A binder for this site on a YciI family protein from Oligoflexus has to solve a mixed chemical problem. Aromatic and aliphatic side chains, which favor burial, lie among charged groups and backbone atoms, which need polar partners when they lose contact with water. The binder is a nanobody, and residues are numbered sequentially along each chain, without an antibody numbering scheme.

Target sequence: MKLYIYDLALRPDYHDVSTWDDKVQEVFAQHGEFLNRAVQHGRVMFVGRTDTQPQDNYGLVVFEADNQADAEEFMNQDPAIARGVMMGRAFPFKILRVTDQARKWQAW

Starting nanobody: QVQLVESGGGLVQAGGSLKVSCAASGRTISTYVMAWFRQAPGKEREFVSGIKPDGSTEYADSVKGRFTISRDNTKNTVSLQMDSLKPEDTAVYYCAAVRPTWWLGLRPGDMKYWGQGTQVTVSS

Co-folded model of the target and the binder:
């Protein structure tokens, strides 16, 4: 197992939240459930996003995978990517530093 | 397909209180993020307060301690109690809703459904 990261951004067709129908809203719910379960199982180390307008936001998912192909397979299981609402790219990743203080900023 | 209708706006003296309400129809709002925004003449629409399905709340700094958001899932309503009103609170108040997602925050662009607004005027 090695560390990987994938980024996330909304595809252009989904930049205007007012146009999201029930199917799109359900995809976002499934996306949250997917990531939450992966965190609970220890596969994902960190999930975060920028906190700006939806069209300008990007997300970051740090996770374990055996190799690049496994990393891309995991990323493509994300419902937001699988259902074509978001796009992402997976890369090898290294944690260079982390502080015990970071946990106090986690939203539970 | 959620319709939102605000009510309870009006004229009030500075230092007074007013309660605005938002009635939702089409769907239950128990699983929605509900929020109040306001827009004064010549200004951009701004966030005032929000409430999540789990009951947690957020407030703009300018209204903290003076405004209280609440939700009544039985009546399918959300309300904003506004105390210690100032002339600067004068605006059209809008109710808004969106299903919660990790991707969205509490900006106007994050909201799916909007009401038509209710005018609140605070006189000196």
């Amino acid at each position: 197992m090695k560390l990987y990261i994938y980024d996330l951004a909304l595809r252009p067709d989904y930049h205007d939240v007012s146009t999201w129908d029930d199917k799109v809203q359900e995809v976002f719910a499934q996306h949250g459930e997917f990531l939450n379960r992966a965190v609970q199982h220890g596969r994902v180390m960190f999930v975060g996003r920028t906190d700006t307008q939806p069209q300008d936001n990007y997300g970051l998912v740090v996770f374990e995978a055996d190799n690049q192909a496994d990393a891309e397979e995991f990323m493509n299981q994300d419902p937001a990517i699988a259902r074509g609402v978001m796009m992402g790219r997976a890369f090898p990743f290294k944690i260079l530093r982390v502080t015990d203080q970071a946990r106090k900023w986690q939203a539970w | 397909q959620v319709q939102l209708v605000e009510s309870g706006g009006g004229l009030v003296q500075a230092g007074g209180s007013l309660k605005v309400s938002c009635a939702a129809s089409g769907r239950t709002i128990s699983t929605y993020v509900m929020a109040w925004f306001r827009q004064a003449p010549g200004k951009e629409r701004e966030f005032v307060s929000g409430i999540k399905p789990d009951g947690s709340t957020e407030y703009a700094d300018s209204v903290k301690g003076r405004f209280t958001i609440s939700r009544d899932n039985t009546k399918n309503t959300v309300s904003l109690q506004m105390d210690s009103l100032k002339p600067e609170d004068t605006a059209v108040y809008y109710c808004a809703a969106v299903r919660p997602t990790w991707w969205l925050g509490l900006r106007p662009g994050d909201m799916k459904y909007w009401g038509q607004g209710t005018q609140v005027t605070v006189s000196s």

Every structure here is a prediction, and every verdict on binding is computed from such models, with nothing measured.

The starting nanobody works mostly through its CDR3 loop. Its W103 lies among target residues including L10, F28, Y58 and M86, with W102 against a neighboring helix and L104 against target V17, W20 and P54. Binder R107 and K112 add polar contacts, and R27 in CDR1 pairs with target D22. Each variant is made from the working design, the best so far, and compared with it. All substitutions are in the binder.

R107S, in CDR3, is expected to give a weaker binder. The arginine forms a salt bridge with target D51 and hydrogen bonds to the backbone of D51 and T52. Serine is uncharged and much shorter, and with it the complex cannot be modelled reliably, so the fate of those contacts is unclear. The starting sequence remains the working design.

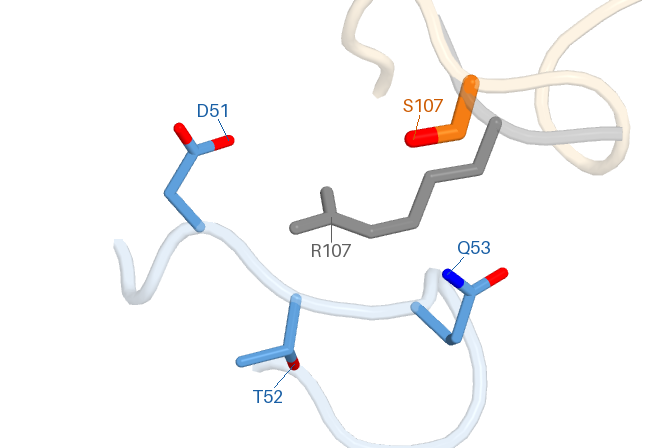
R107S beside target D51, T52 and Q53, with the old side chain gray, the new one orange and target residues blue. Dashes in these pictures mark polar contacts in a single prediction; a bond that most other predictions lack is treated as absent in the text.

R107G is predicted to be neutral and is not kept. Glycine gives up the same salt bridge and hydrogen bonds and finds no lasting partner of its own. The arginine therefore seems dispensable, and its loss alone cannot account for the serine result. The contacts do not explain why the two differ.

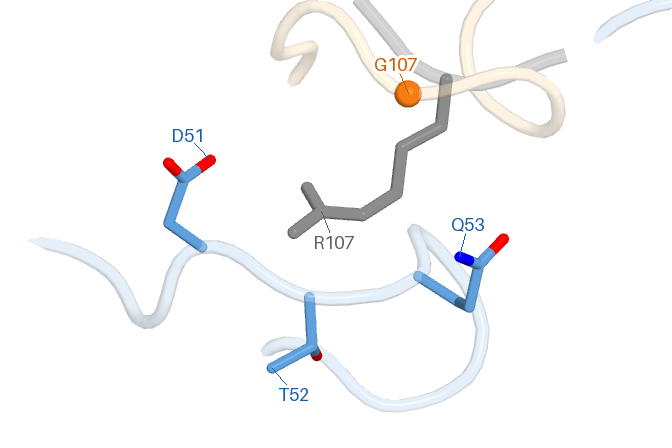
R107G with target D51, T52 and Q53.

T101S comes out ahead in the prediction and becomes the working design. Both threonine and serine only graze target F28, so no new contact explains the gain. Serine keeps the hydroxyl but sheds a methyl group, which may let this part of CDR3 settle more easily beside the target helix.

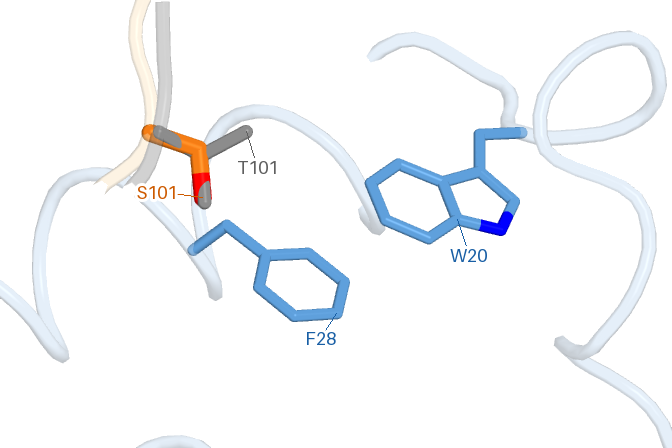
T101S with target W20 and F28.

S101V/K112L is a predicted loss and is set aside. Valine makes fuller contact with target F28 and A29, while leucine rests against target W20 and Q25. However, the hydrogen bonds from K112 to the backbone of target S18 and W20 disappear, as does the hydroxyl at binder position 101. The added nonpolar contact apparently fails to compensate, though either substitution could be responsible.

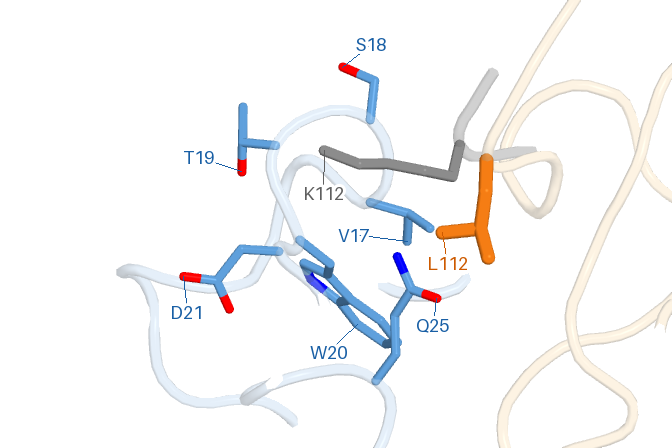
K112L with target V17, S18, W20 and Q25.

W102E/G105Y is predicted to destabilize the complex, so the working design stands. The tryptophan covers target G32, L35, N36 and V47 and makes a backbone hydrogen bond to R49, whereas glutamate retains only G32. Tyrosine reaches target A107 and W108, hydrogen bonding to the latter's backbone, but binder W103 loses target A9 and P54. A carboxylate is plausibly a poor match for this largely nonpolar patch, although the tyrosine may also disturb the loop.

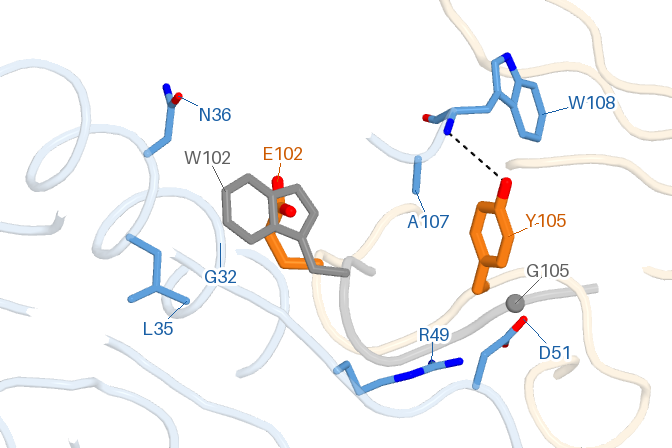
W102E/G105Y with target G32, L35, N36, R49, A107 and W108.

M111F makes no appreciable difference to the prediction and is not adopted. Methionine and phenylalanine both merely brush target V17, so the aromatic ring seems to have little target surface to work with from this CDR3 position.

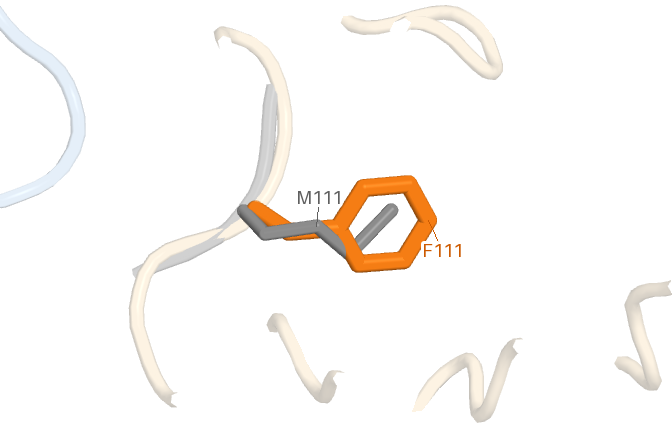
M111F, with no target residue close enough to be drawn.

L106F/G109S is predicted to be beneficial, and both substitutions enter the working design. Neither residue at position 106 holds a persistent contact with the target, and serine, like glycine, only skims target V17, Q53 and P54. The contacts leave this gain unexplained. Replacing glycine can restrict a loop's flexibility, but the pair cannot tell us which substitution helps.

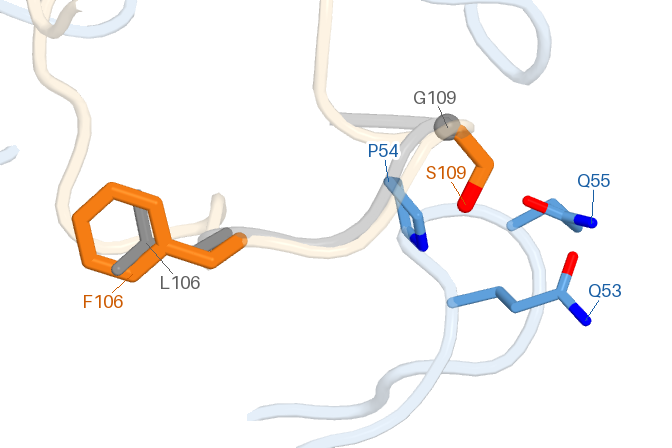
L106F/G109S with target Q53, P54 and Q55.

R27K/R107D falls far behind in the prediction and is dropped. The two arginines pair with target D22 and D51, respectively, and the variant yields no trustworthy model of the complex. Lysine preserves the charge at position 27, while aspartate reverses it beside D51. Since glycine is tolerated at 107, repulsion is a likelier explanation than the missing salt bridge, though R27K may contribute.

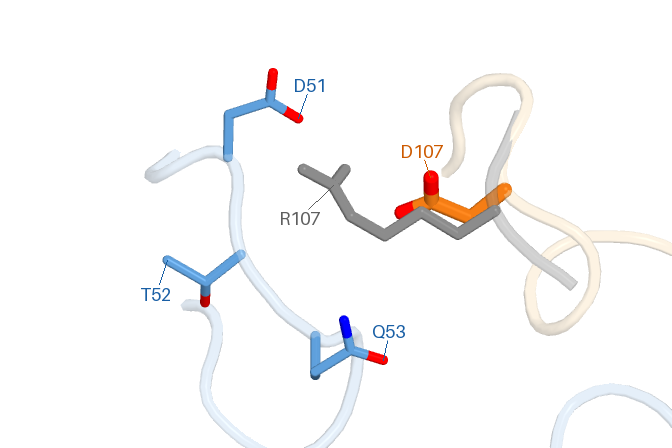
R107D with target D51, T52 and Q53.

P100Y leaves predicted binding about level, and proline stays. The proline has no consistent target partner, while tyrosine meets W108, the target's C-terminal residue, and binder F106 now touches it too. Extra contact in a model evidently need not bring a net gain.

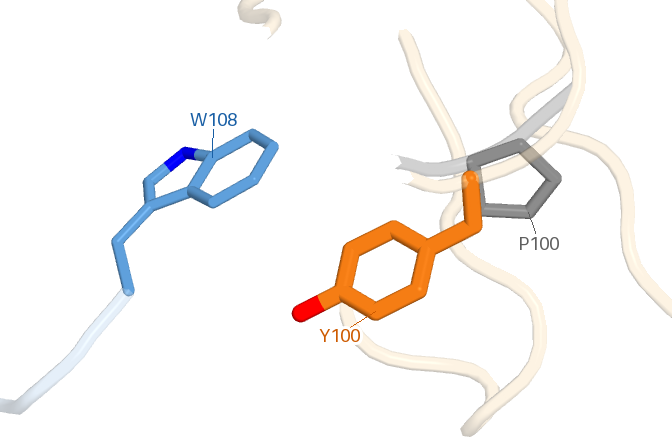
P100Y with target W108.

R99K/S101R/S109Y is predicted to be strongly deleterious and is discarded. In the working design, R99 leans on target Q25, S101 lightly touches target F28 and W108, and S109 sits at the edge of target V17, Q53 and P54. The variant has no dependable binding geometry. Two large residues replacing serines could crowd the interface, but their effects cannot be separated from that of R99K.

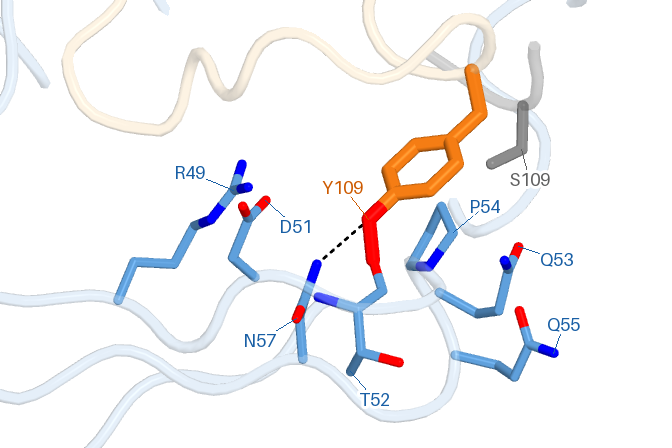
S109Y with target R49, D51, Q53, P54 and N57.

W102I/F106L/R107S is expected to be a stronger binder and becomes the working design. Isoleucine keeps target G32, L35 and V47, a nonpolar surface suited to an aliphatic side chain, while giving up N36, W108 and the backbone hydrogen bond to R49. The restored L106 contacts target W108, and S107 retains only a faint touch on target D51.

Elsewhere, binder R99 loses target Q25, and W103 loses target L8 and A9. Meanwhile K52, S56 and T57 in CDR2 gain hydrogen bonds with target W108, suggesting that the interface has shifted to engage another loop. No single substitution can take the credit. R107S, a predicted loss on its own earlier, is here part of a predicted gain, so its effect may depend on its neighbors.

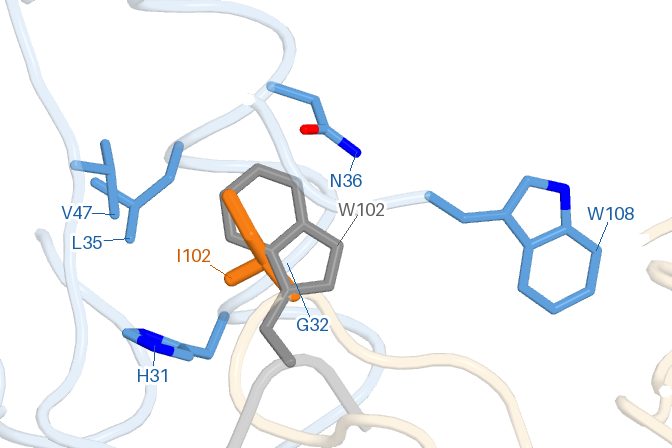
W102I with target G32, L35, N36, V47 and W108.

E58K, in CDR2, is neutral in the prediction and is not carried forward. Both side chains lie against target W108, although the backbone hydrogen bond from binder T57 to that residue is lost. Tolerance of a charge reversal suggests that the contact relies on the aliphatic stretch the two side chains share.

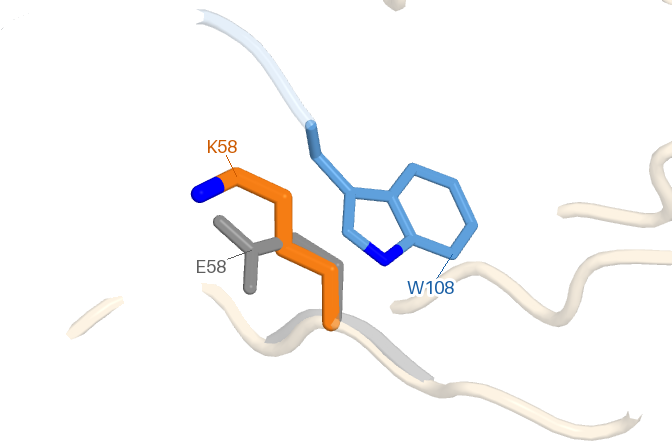
E58K with target W108.

S56L/S109F/K112T brings a large predicted loss and is rejected. Leucine replaces the serine's hydrogen bond to target W108 with nonpolar contact, and phenylalanine adds target Q53 to the existing contact with P54. Threonine only grazes the target V17, S18, W20 and Q25 region, where lysine reaches the backbone of S18 and W20. As with S101V/K112L, hydrogen bonds are exchanged for hydrophobic contact, a likely cost that cannot be assigned to one position.

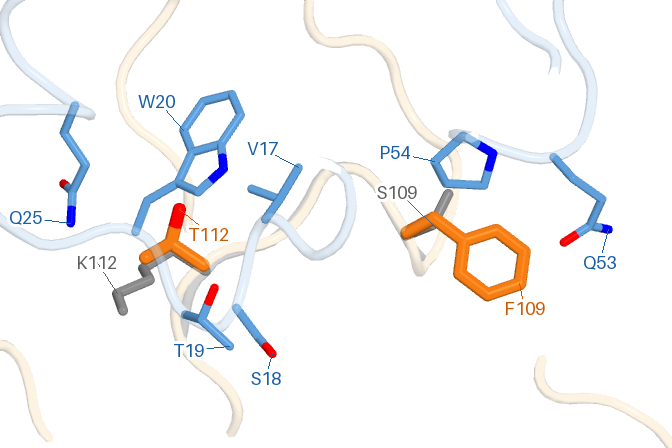
S109F/K112T with target S18, W20, Q25, Q53 and P54.

With T57N/Y113R, the nanobody is expected to be a much weaker binder, and the working design is unchanged. T57 bonds to target W108 through its backbone, and Y113 makes only glancing contact with target D22 and Q25. Asparagine could in principle keep a backbone bond, but the variant cannot be placed on the target with confidence. The old contacts offer no clear explanation.

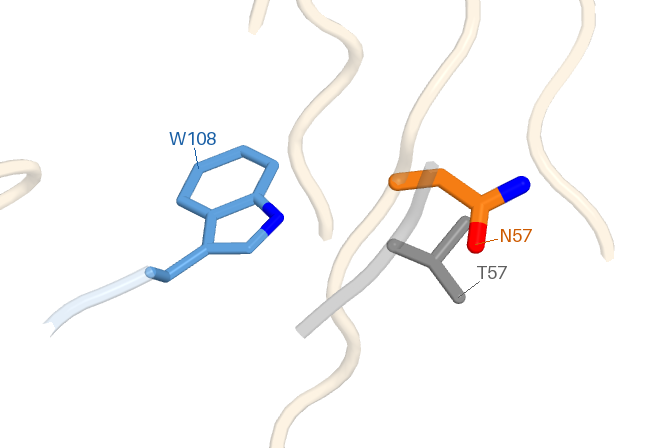
T57N with target W108.

V98N is predicted to destabilize the complex severely and is not kept. Valine, near the base of CDR3, has no regular target contact, while asparagine hydrogen bonds to target Q25. Binder R99, W103 and L104 also regain contacts. Yet binder S101 loses target F28, including a hydrogen bond to its backbone that the working design now makes, and I102 loses target V47. The valine probably supports a loop shape that matters more than the added bond.

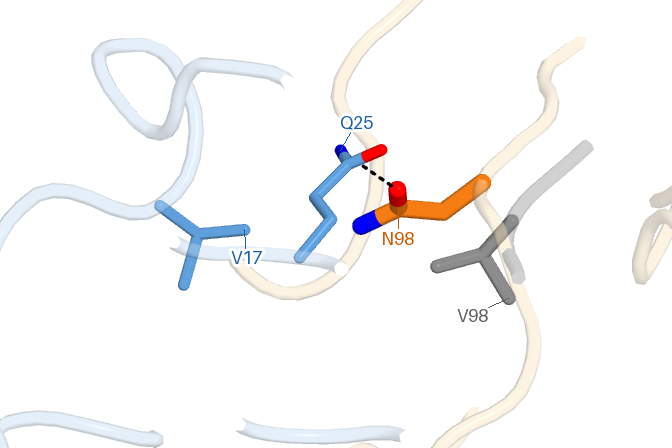
V98N with target V17 and Q25.

K52W/W103S/L104I comes out far behind in the prediction and is set aside, with no credible bound arrangement. K52 hydrogen bonds to the backbone of target W108, and L104 rests on target W20. W103 spans target L10, F28, R49, N57, Y58, G59 and M86, a space serine cannot fill. Losing that ring is the most plausible cause, though it is not tested alone.

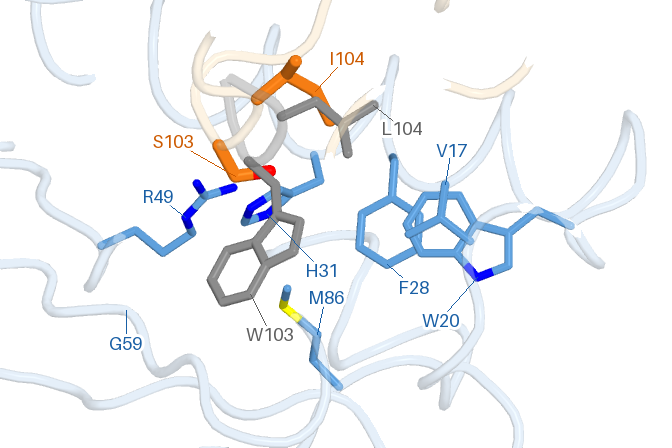
W103S/L104I with target W20, F28, R49, G59 and M86.

I51V/S101D is a large predicted loss and is also dropped. I51 in CDR2 hardly reaches target W108, whereas S101 sits against target F28 and hydrogen bonds to its backbone. The variant's placement is too uncertain to read new contacts. Aspartate cannot donate a hydrogen bond as the hydroxyl does and would bring charge into a close contact, although I51V may play a part.

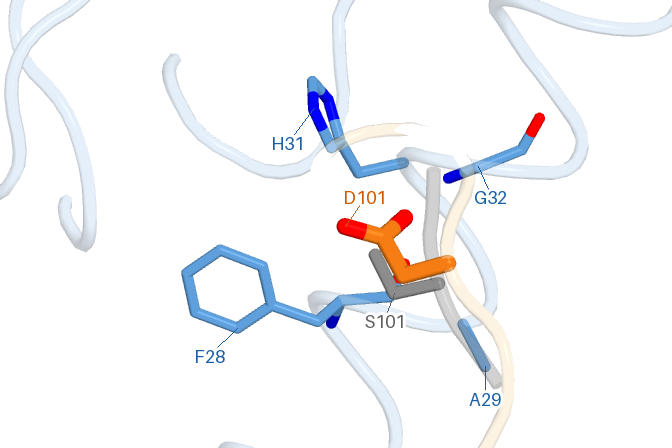
S101D with target F28, A29, H31 and G32.

The best design overall is the one produced by W102I/F106L/R107S. It differs from the start by T101S/W102I/R107S/G109S, with position 106 back at leucine. It is expected to be a much stronger binder than the starting nanobody, though its modelled interface carries only moderate confidence.

Final nanobody: QVQLVESGGGLVQAGGSLKVSCAASGRTISTYVMAWFRQAPGKEREFVSGIKPDGSTEYADSVKGRFTISRDNTKNTVSLQMDSLKPEDTAVYYCAAVRPSIWLGLSPSDMKYWGQGTQVTVSS

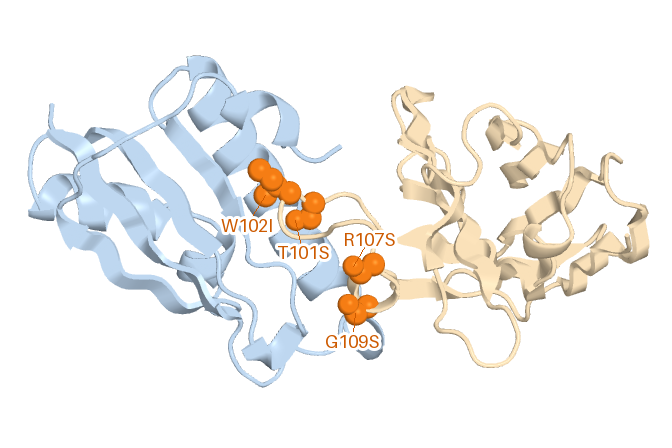
The final complex, with the target pale blue, the binder pale orange and side chains that differ from the start shown as orange spheres.

For this target, the predictions favor a CDR3 with a large aromatic residue at 103, set among target L10, F28, Y58 and M86. Beside it they favor a small hydroxyl side chain at 101 against target F28, and hydrophobic residues at 102, facing target L35 and V47, and at 104, facing target W20. Valine at 98 appears to support this arrangement, and serine at 109 sits against target P54.

Around that core, the favored design uses a long, positive side chain at 112 to reach the backbone of target S18 and W20, and polar CDR2 residues at 52, 56 and 57 to hold target W108. Binder R27, R99 and D110 form modelled salt bridges with target D22, E26 and R49, respectively, though none is tested in isolation. A bridge to target D51 appears optional.

The predictions argue against asparagine at 98 and, on the less direct evidence of combined substitutions, against acidic residues at 101, 102 or 107, bulky ones at 101 or 109, shrinking W103, and giving up the hydrogen bonds of K112. They favor preserving the fit of the central loop over adding contacts at its edges.